The target is a farnesoic acid O-methyl transferase domain-containing protein from the limpet Patella caerulea, possibly just one domain of it.

Target sequence: MVSMYNSWITFTVCCMVLTKCEIIYLGASSPYMEFRNIEQQESKLVWIKGCKDGVVGLFESVNISSLVFELVIGGWGNTITAIRIHSPINSQVYARDKMLMLIPNEYTPFWIKWTRTTVYIRPGTIDNNGPVIQWTRNDTISIRYMAFRTGTQCPLKYALDLSCSRVDVTRHA

Its site combines strand residues, including Trp47, Pro109 and Ala159, with loops around Met99, Glu106, Ile126 and Cys164. The binder was a 115-residue nanobody that met this surface with all three CDR loops and part of its framework.

Starting design: QVQLQESGGGLVQAGGSLRLSCAASGSTLSTGMMTWYRQAPGKQREWVATMYGSGYTYYASSVEGRFTLSRDNAKNTVYLQMNSLKPEDTAVYYCNLAKDFREYWGQGTQVTVSS

Structure prediction before any mutation:
């Protein structure tokens, strides 16, 4: 009786170890989709796999017109990472860096941090004193959602959790 | 299993040089993002320099022009050449590999720069 109870307790504790993996797959020419509520956060680690144009949008609502920062990671043929505002007619680039890029066939980590005025993009998994790209707006904003899109040529995969390596094999296109 | 081993730390006078090495086993460095961090006692860990899988390098402003990253793919090793060392460069230096949704750390190597 006691051994059965001890086995159940041990088995229950083992089974409560949960891994969460979320991989977002977007084909080429995908519009903004896969909105994630980030209201309770001030940073996000995003792993990106693809050949270029890993685009992350920060929004005040799920309405695509509420875009406040557009982060183009590995833009211009995977040669430039930039912060811009995108519109159907014109794009205004506010900050860029020619040394941040995607690694072909690998997930590359980017630490994205924001305030009510500023966004930061840092390579890697740690929010340290290693700034790379930032841009500050003249107004205050309320970032509540993160969403993803692609450019015209490359499908992309976005991963939002560090545990994705354990469950990646079950992903479908 | 992926393991990282730092070496090359030690005691050096200000103005001197050291070359740190980070050797990897169980994973290929050229397909990951390699970063050197440093941490002085009582301080937060500080980013120093990063090499992307492509070979591009990026440096903290406090070390740019003095520190240089390089990689030997045959030895699966990244090097940090540290020149014109200052007492404020004194820290434990850690290498980090970010690859396949995982992060790997070495145990660190002590660098002490005396005046």
């Amino acid at each position: 009786m006691v051994s059965m109870y001890n086995s159940w307790i041990t088995f229950t504790v083992c089974c409560m170890v949960l891994t969460k993996c979320e991989i977002i797959y977007l084909g080429a020419s995908s519009p903004y989709m896969e909105f994630r509520n980030i209201e309770q956060q001030e940073s996000k680690l995003v792993w990106i796999k693809g050949c270029k144009d890993g685009v992350v949008g920060l929004f005040e609502s799920v309405n695509i017109s509420s875009l406040v920062f557009e982060l183009v990671i590995g833009g211009w043929g995977n040669t430039i990472t930039a912060i811009r505002i995108h519109s159907p007619i014109n794009s205004q680039v506010y900050a860029r860096d020619k040394m941040l890029m995607l690694i072909p066939n690998e997930y590359t980590p980017f630490w994205i941090k924001w305030t009510r005025t500023t966004v930061y993009i840092r390579p890697g998994t740690i929010d340290n004193n290693g700034p790379v790209i930032q841009w500050t707006r003249n107004d205050t904003i309320s970032i509540r959602y993160m969403a993803f899109r692609t450019g015209t040529q490359c499908p992309l995969k976005y991963a939002l959790d560090l545990s994705c390596s354990r469950v990646d094999v079950t992903r479908h296109a | 299993q992926v393991q990282l081993q730092e070496s090359g730390g030690g005691l050096v006078q200000a103005g001197g040089s050291l070359r740190l090495s980070c050797a990897a086993s169980g994973s290929t460095l050229s397909t990951g993002m390699m970063t050197w961090y440093r941490q002085a006692p009582g301080k937060q860990r500080e980013w120093v320099a990063t090499m992307y899988g492509s070979g591009y390098t990026y440096y903290a402003s406090s070390v740019e022009g003095r520190f240089t990253l390089s990689r030997d793919n045959a030895k699966n090793t990244v090097y940090l050449q540290m020149n014109s060392l200052k007492p404020e460069d004194t820290a434990v230096y850690y290498c980090n590999l970010a690859k396949d949704f995982r992060e790997y750390w070495g145990q660190g190597t002590q660098v002490t720069v005396s005046s």

Residues are numbered sequentially along each chain, not by an antibody scheme. All structures and effects described here are computed predictions, untested by experiment. Each step put one mutation into the current lead, the best design up to that point, and was judged against it.

## Step 1: K99L

K99L, in CDR3, was predicted to impair binding. The binder's Lys99 had only grazed the target's Trp47 and Glu106, yet the leucine variant could not be placed confidently on the target. A positive charge near the acidic Glu106 may have been useful, though such light contacts leave the cause uncertain.

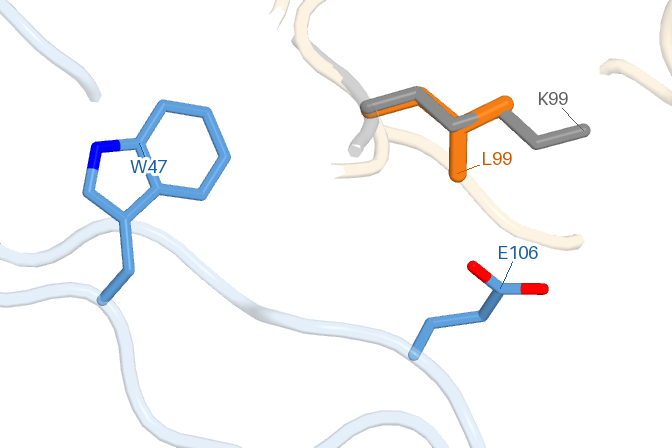
K99L beside the target's Trp47 and Glu106, with the old side chain in gray, the new one in orange and target residues in blue. Each close-up shows one of several predicted models, with close polar atoms joined by dashes; a bond that most other predictions lack is treated as absent in the text.

## Step 2: G53T

The CDR2 mutation G53T underperformed in silico. The binder's Gly53 had made marginal contact with the target's Ile103, and threonine left no reliable binding pose. A branched side chain might crowd this spot or restrict a backbone turn that glycine allows.

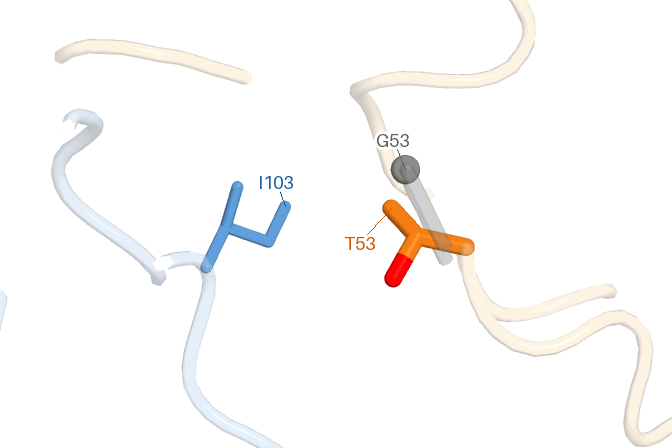
G53T near the target's Ile103.

## Step 3: Y52G

Computed binding went down with Y52G, also in CDR2. The binder's Tyr52 had rested against the target's Met99, Leu100 and Pro123, and without it the pose became uncertain. Glycine has no side chain to cover these nonpolar residues, which probably accounted for the decline.

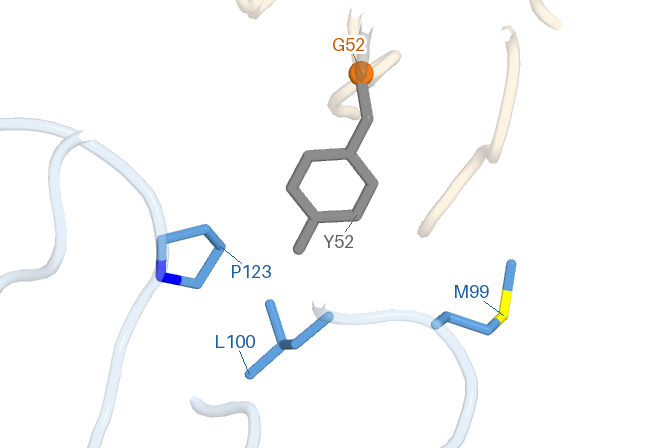
Y52G, with the variant laid onto the earlier design's pose, beside the target's Met99, Leu100 and Pro123.

## Step 4: Y58F

Y58F, in CDR2, was predicted to be advantageous and became the current lead. The binder's Tyr58 had hydrogen-bonded to the target's Asp97 and contacted Met99 and Val132. Phenylalanine, which lacks the hydroxyl, lay against the target's Lys98, Met99 and Met101, suggesting that nonpolar packing mattered more here than the hydrogen bond.

The pose also shifted, so the benefit may not have been purely local. The binder's Gly32 gained a backbone hydrogen bond to the target's Glu106, and its Arg102 formed a salt bridge with the target's Asp168. Its Tyr52 moved from the target's Met99 and Pro123 to Ile103.

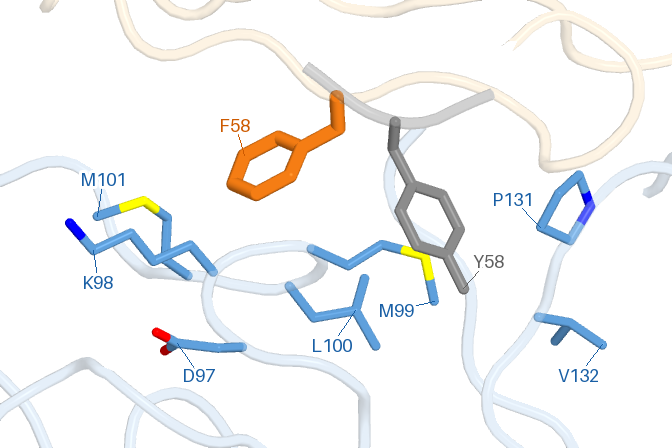
Y58F with the target's Asp97, Lys98, Met99, Met101 and Val132 among the surrounding residues.

## Step 5: S30R

S30R, in CDR1, was predicted to be harmless but offered no gain, and was not kept. The binder's Ser30 had no lasting target contact, and arginine merely brushed the target's Glu106. As the pose shifted, the binder's Trp47 reached the target's Gly130, while its Arg102 lost the salt bridge to Asp168. Opposite charges in proximity did not guarantee a useful pairing.

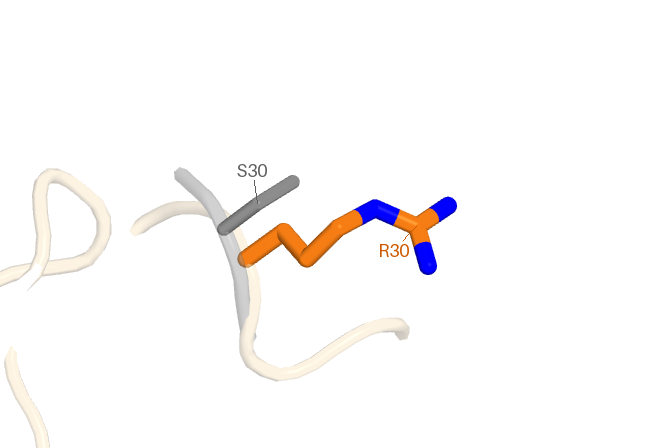
S30R, with no target residue close enough to be drawn.

## Step 6: R102L

With R102L, in CDR3, the design underperformed in silico. The binder's Arg102 had been packed against the target's Asp168 in a salt bridge, and the leucine variant had no dependable pose. Leucine offers neither charge nor hydrogen bonding, so it may have been a poor match for these polar surroundings.

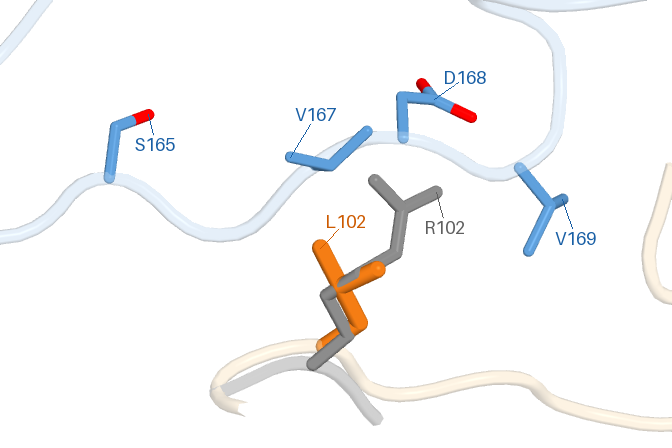
R102L beside the target's Ser165, Val167, Asp168 and Val169.

## Step 7: Y56L

The CDR2 mutation Y56L was predicted to improve binding and joined Y58F in the current lead. The binder's Tyr56 had leaned on the target's Met101, whereas leucine made no persistent contact. The pose shifted, bringing the binder's Trp47 against the target's Gly130 and its Thr50 against Met99, while its Tyr52 hydrogen-bonded to the backbone of that methionine. Removing the bulky ring may have let neighboring residues settle more favorably.

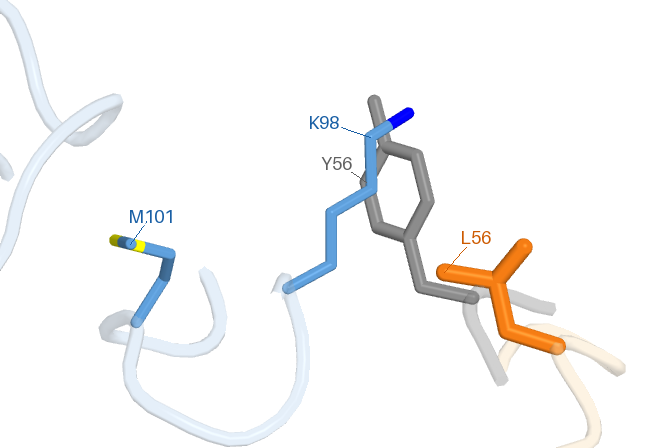
Y56L near the target's Lys98 and Met101.

## Step 8: F101M

Computed binding went up with F101M, in CDR3, and the mutation was carried forward. The binder's Phe101 had contacted the target's Cys21, Ile23, Trp47, Tyr107, Ala159 and Cys164. Methionine retained only Trp47, Tyr107 and Ala159, so the extent of contact did not explain the gain. A flexible nonpolar chain perhaps fitted among these residues with less strain than a rigid ring.

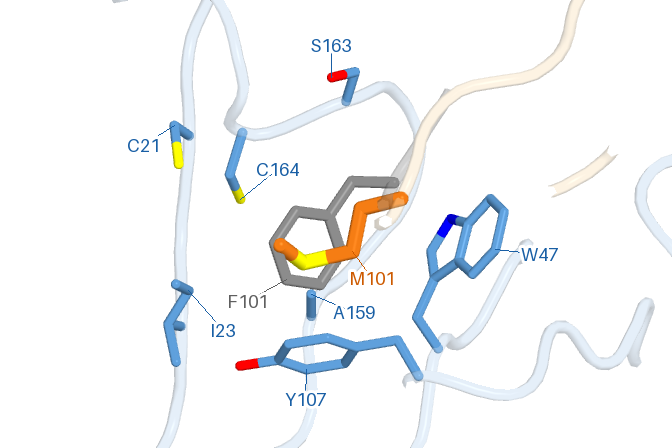
F101M among the target's Cys21, Ile23, Trp47, Tyr107, Ala159, Ser163 and Cys164.

## Step 9: Y52R

Y52R, in CDR2, was predicted to be highly damaging. Like the binder's Tyr52, arginine lay against the target's Ile103, and it added hydrogen bonds to the backbone of the target's Met99 and Met101. However, the binder's Thr31 and Gly32 both lost their hold on the target's Glu106. Together with Y52G, this suggested that the position favored an aromatic ring against nonpolar neighbors.

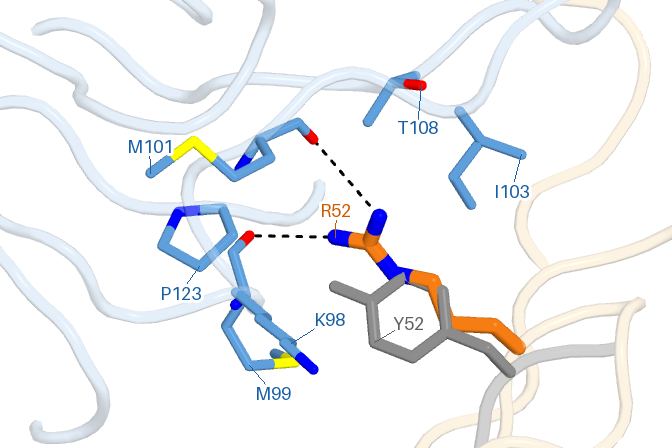
Y52R with the target's Met99, Met101 and Ile103 among the nearby residues.

## Step 10: F58M

F58M, in CDR2, sent computed binding sharply down. The binder's Phe58 had covered the target's Lys98 and Met99, but methionine reached only Met99, and the binder's Thr31 came away from the target's Glu106. With both tyrosine and methionine faring worse, this spot appeared to prefer a flat, wholly nonpolar ring.

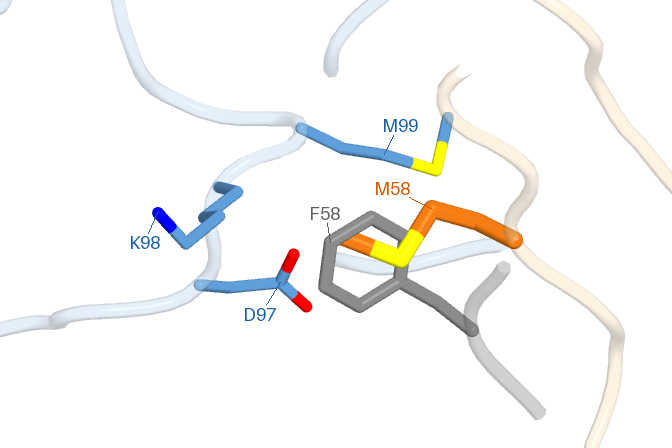
F58M beside the target's Asp97, Lys98 and Met99.

## Step 11: G32H

The CDR1 mutation G32H was predicted to be very harmful. The binder's Gly32 had hydrogen-bonded through its backbone to the target's Glu106, whereas histidine only pressed against that residue. The pose shifted, separating the binder's Thr31, Tyr37 and Thr50 from the target's Glu106, Asn128 and Met99, respectively. Glycine's small size probably allowed the close approach that the backbone bond required.

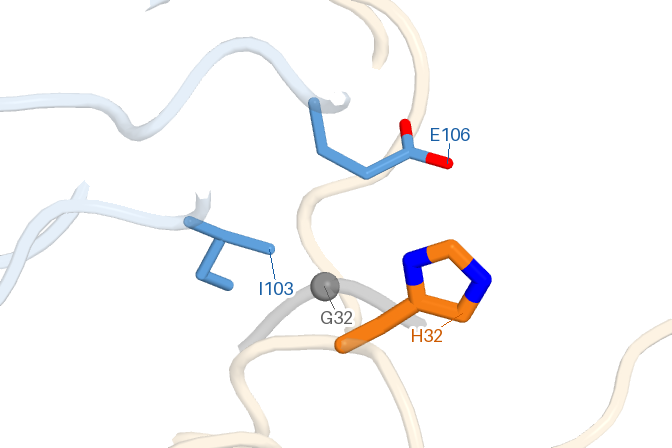
G32H next to the target's Ile103 and Glu106.

## Step 12: T31L

T31L, one position earlier in CDR1, underperformed by a wide margin in silico. The binder's Thr31 had sat against the target's Glu106, but leucine scarcely reached it, and the backbone hydrogen bond from the binder's Gly32 disappeared. A larger, nonpolar side chain seemed poorly suited to this charged neighbor.

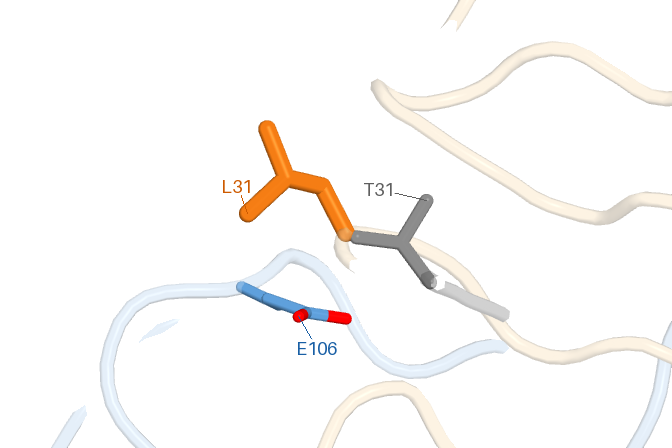
T31L beside the target's Glu106.

## Step 13: T31M

T31M was predicted to impair binding severely. Methionine made only glancing contact with the target's Glu106, and the binder's Gly32 again lost its hydrogen bond. A new contact between the binder's Trp47 and the target's Asn128 did not compensate. Since branched and flexible replacements behaved alike, threonine's compactness or polarity probably helped hold the loop in place.

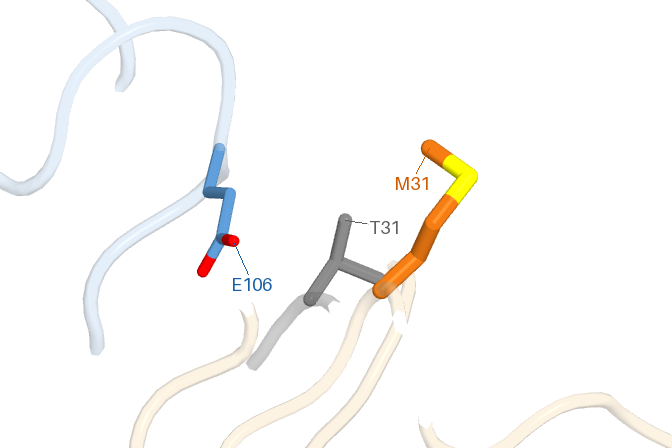
T31M beside the target's Glu106.

## Step 14: R102Y

R102Y, in CDR3, was predicted to be tolerated, with no clear advantage, and the current lead stayed unchanged. By now the binder's Arg102 lay against the target's Ser165 and hydrogen-bonded to its backbone, rather than pairing with Asp168. Tyrosine contacted the target's Cys164 instead, and the binder's Trp47 gained contact with Asn128. Positive charge thus seemed dispensable in this pose. Tyrosine's polar tip might suit the spot better than leucine did, but the two were tested in different leads.

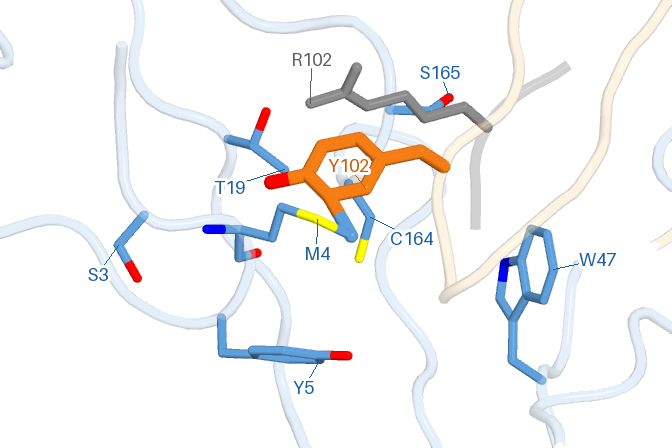
R102Y with the target's Trp47, Cys164 and Ser165 among the residues around it.

## Step 15: T50I

Computed binding dropped steeply with T50I, in CDR2. The binder's Thr50 had touched the target's Met99, while isoleucine met Pro123 instead. The binder's Tyr52 and Leu56 gained contact with the target's Met101, and its Ala98 with Pro109. However, the framework residues Tyr37, Glu46 and Trp47 lost interactions with the target's Asn128 and Asn129, including a backbone hydrogen bond. The added bulk may have pried the framework away from that loop.

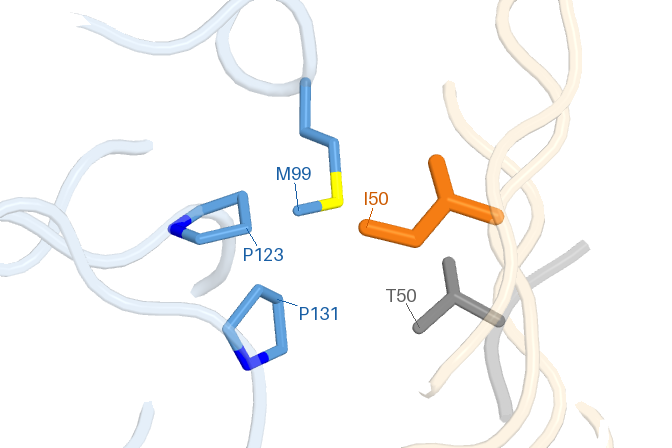
T50I among the target's Met99, Pro123 and Pro131.

## What the target wants

The best design overall came from step 8 and carried Y56L, Y58F and F101M. It far outperformed the starting design in silico, and its interface was predicted with confidence.

Final design: QVQLQESGGGLVQAGGSLRLSCAASGSTLSTGMMTWYRQAPGKQREWVATMYGSGLTFYASSVEGRFTLSRDNAKNTVYLQMNSLKPEDTAVYYCNLAKDMREYWGQGTQVTVSS

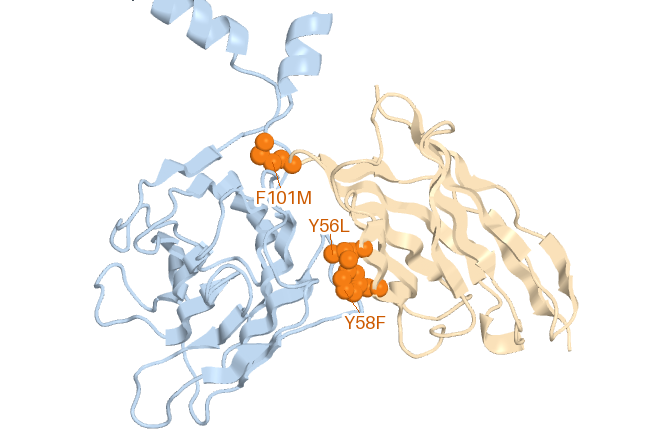
The final complex, with the target in pale blue, the binder in pale orange and the side chains that differ from the start as orange spheres.

The predictions favored nonpolar packing of the right shape. In CDR2, that meant phenylalanine at 58 against the target's Lys98 and Met99, tyrosine at 52 against Ile103, and leucine rather than tyrosine at 56. In CDR3, it meant methionine at 101 against the target's Trp47, Tyr107 and Ala159.

Small residues were favored where the fit appeared tight: the binder's Thr31 and Gly32 at the target's Glu106, Thr50 at Met99, and Gly53. Binder position 102 accepted arginine or tyrosine, and position 30 serine or arginine. The binder's framework residues Tyr37, Glu46, Trp47 and Trp105 lined the target's loop from Ile126 to Pro131, with Met33 on Pro109 and Glu103 hydrogen-bonded to Thr125, although none of these was varied.

The predictions argued against adding bulk at binder positions 31, 32, 50 and 53, removing the rings at 52 and 58, or placing leucine at 99 or 102. Above all, they favored preserving the contacts with the target's Glu106 and its Asn128–Asn129 loop, since every large decline in computed binding disturbed one or both.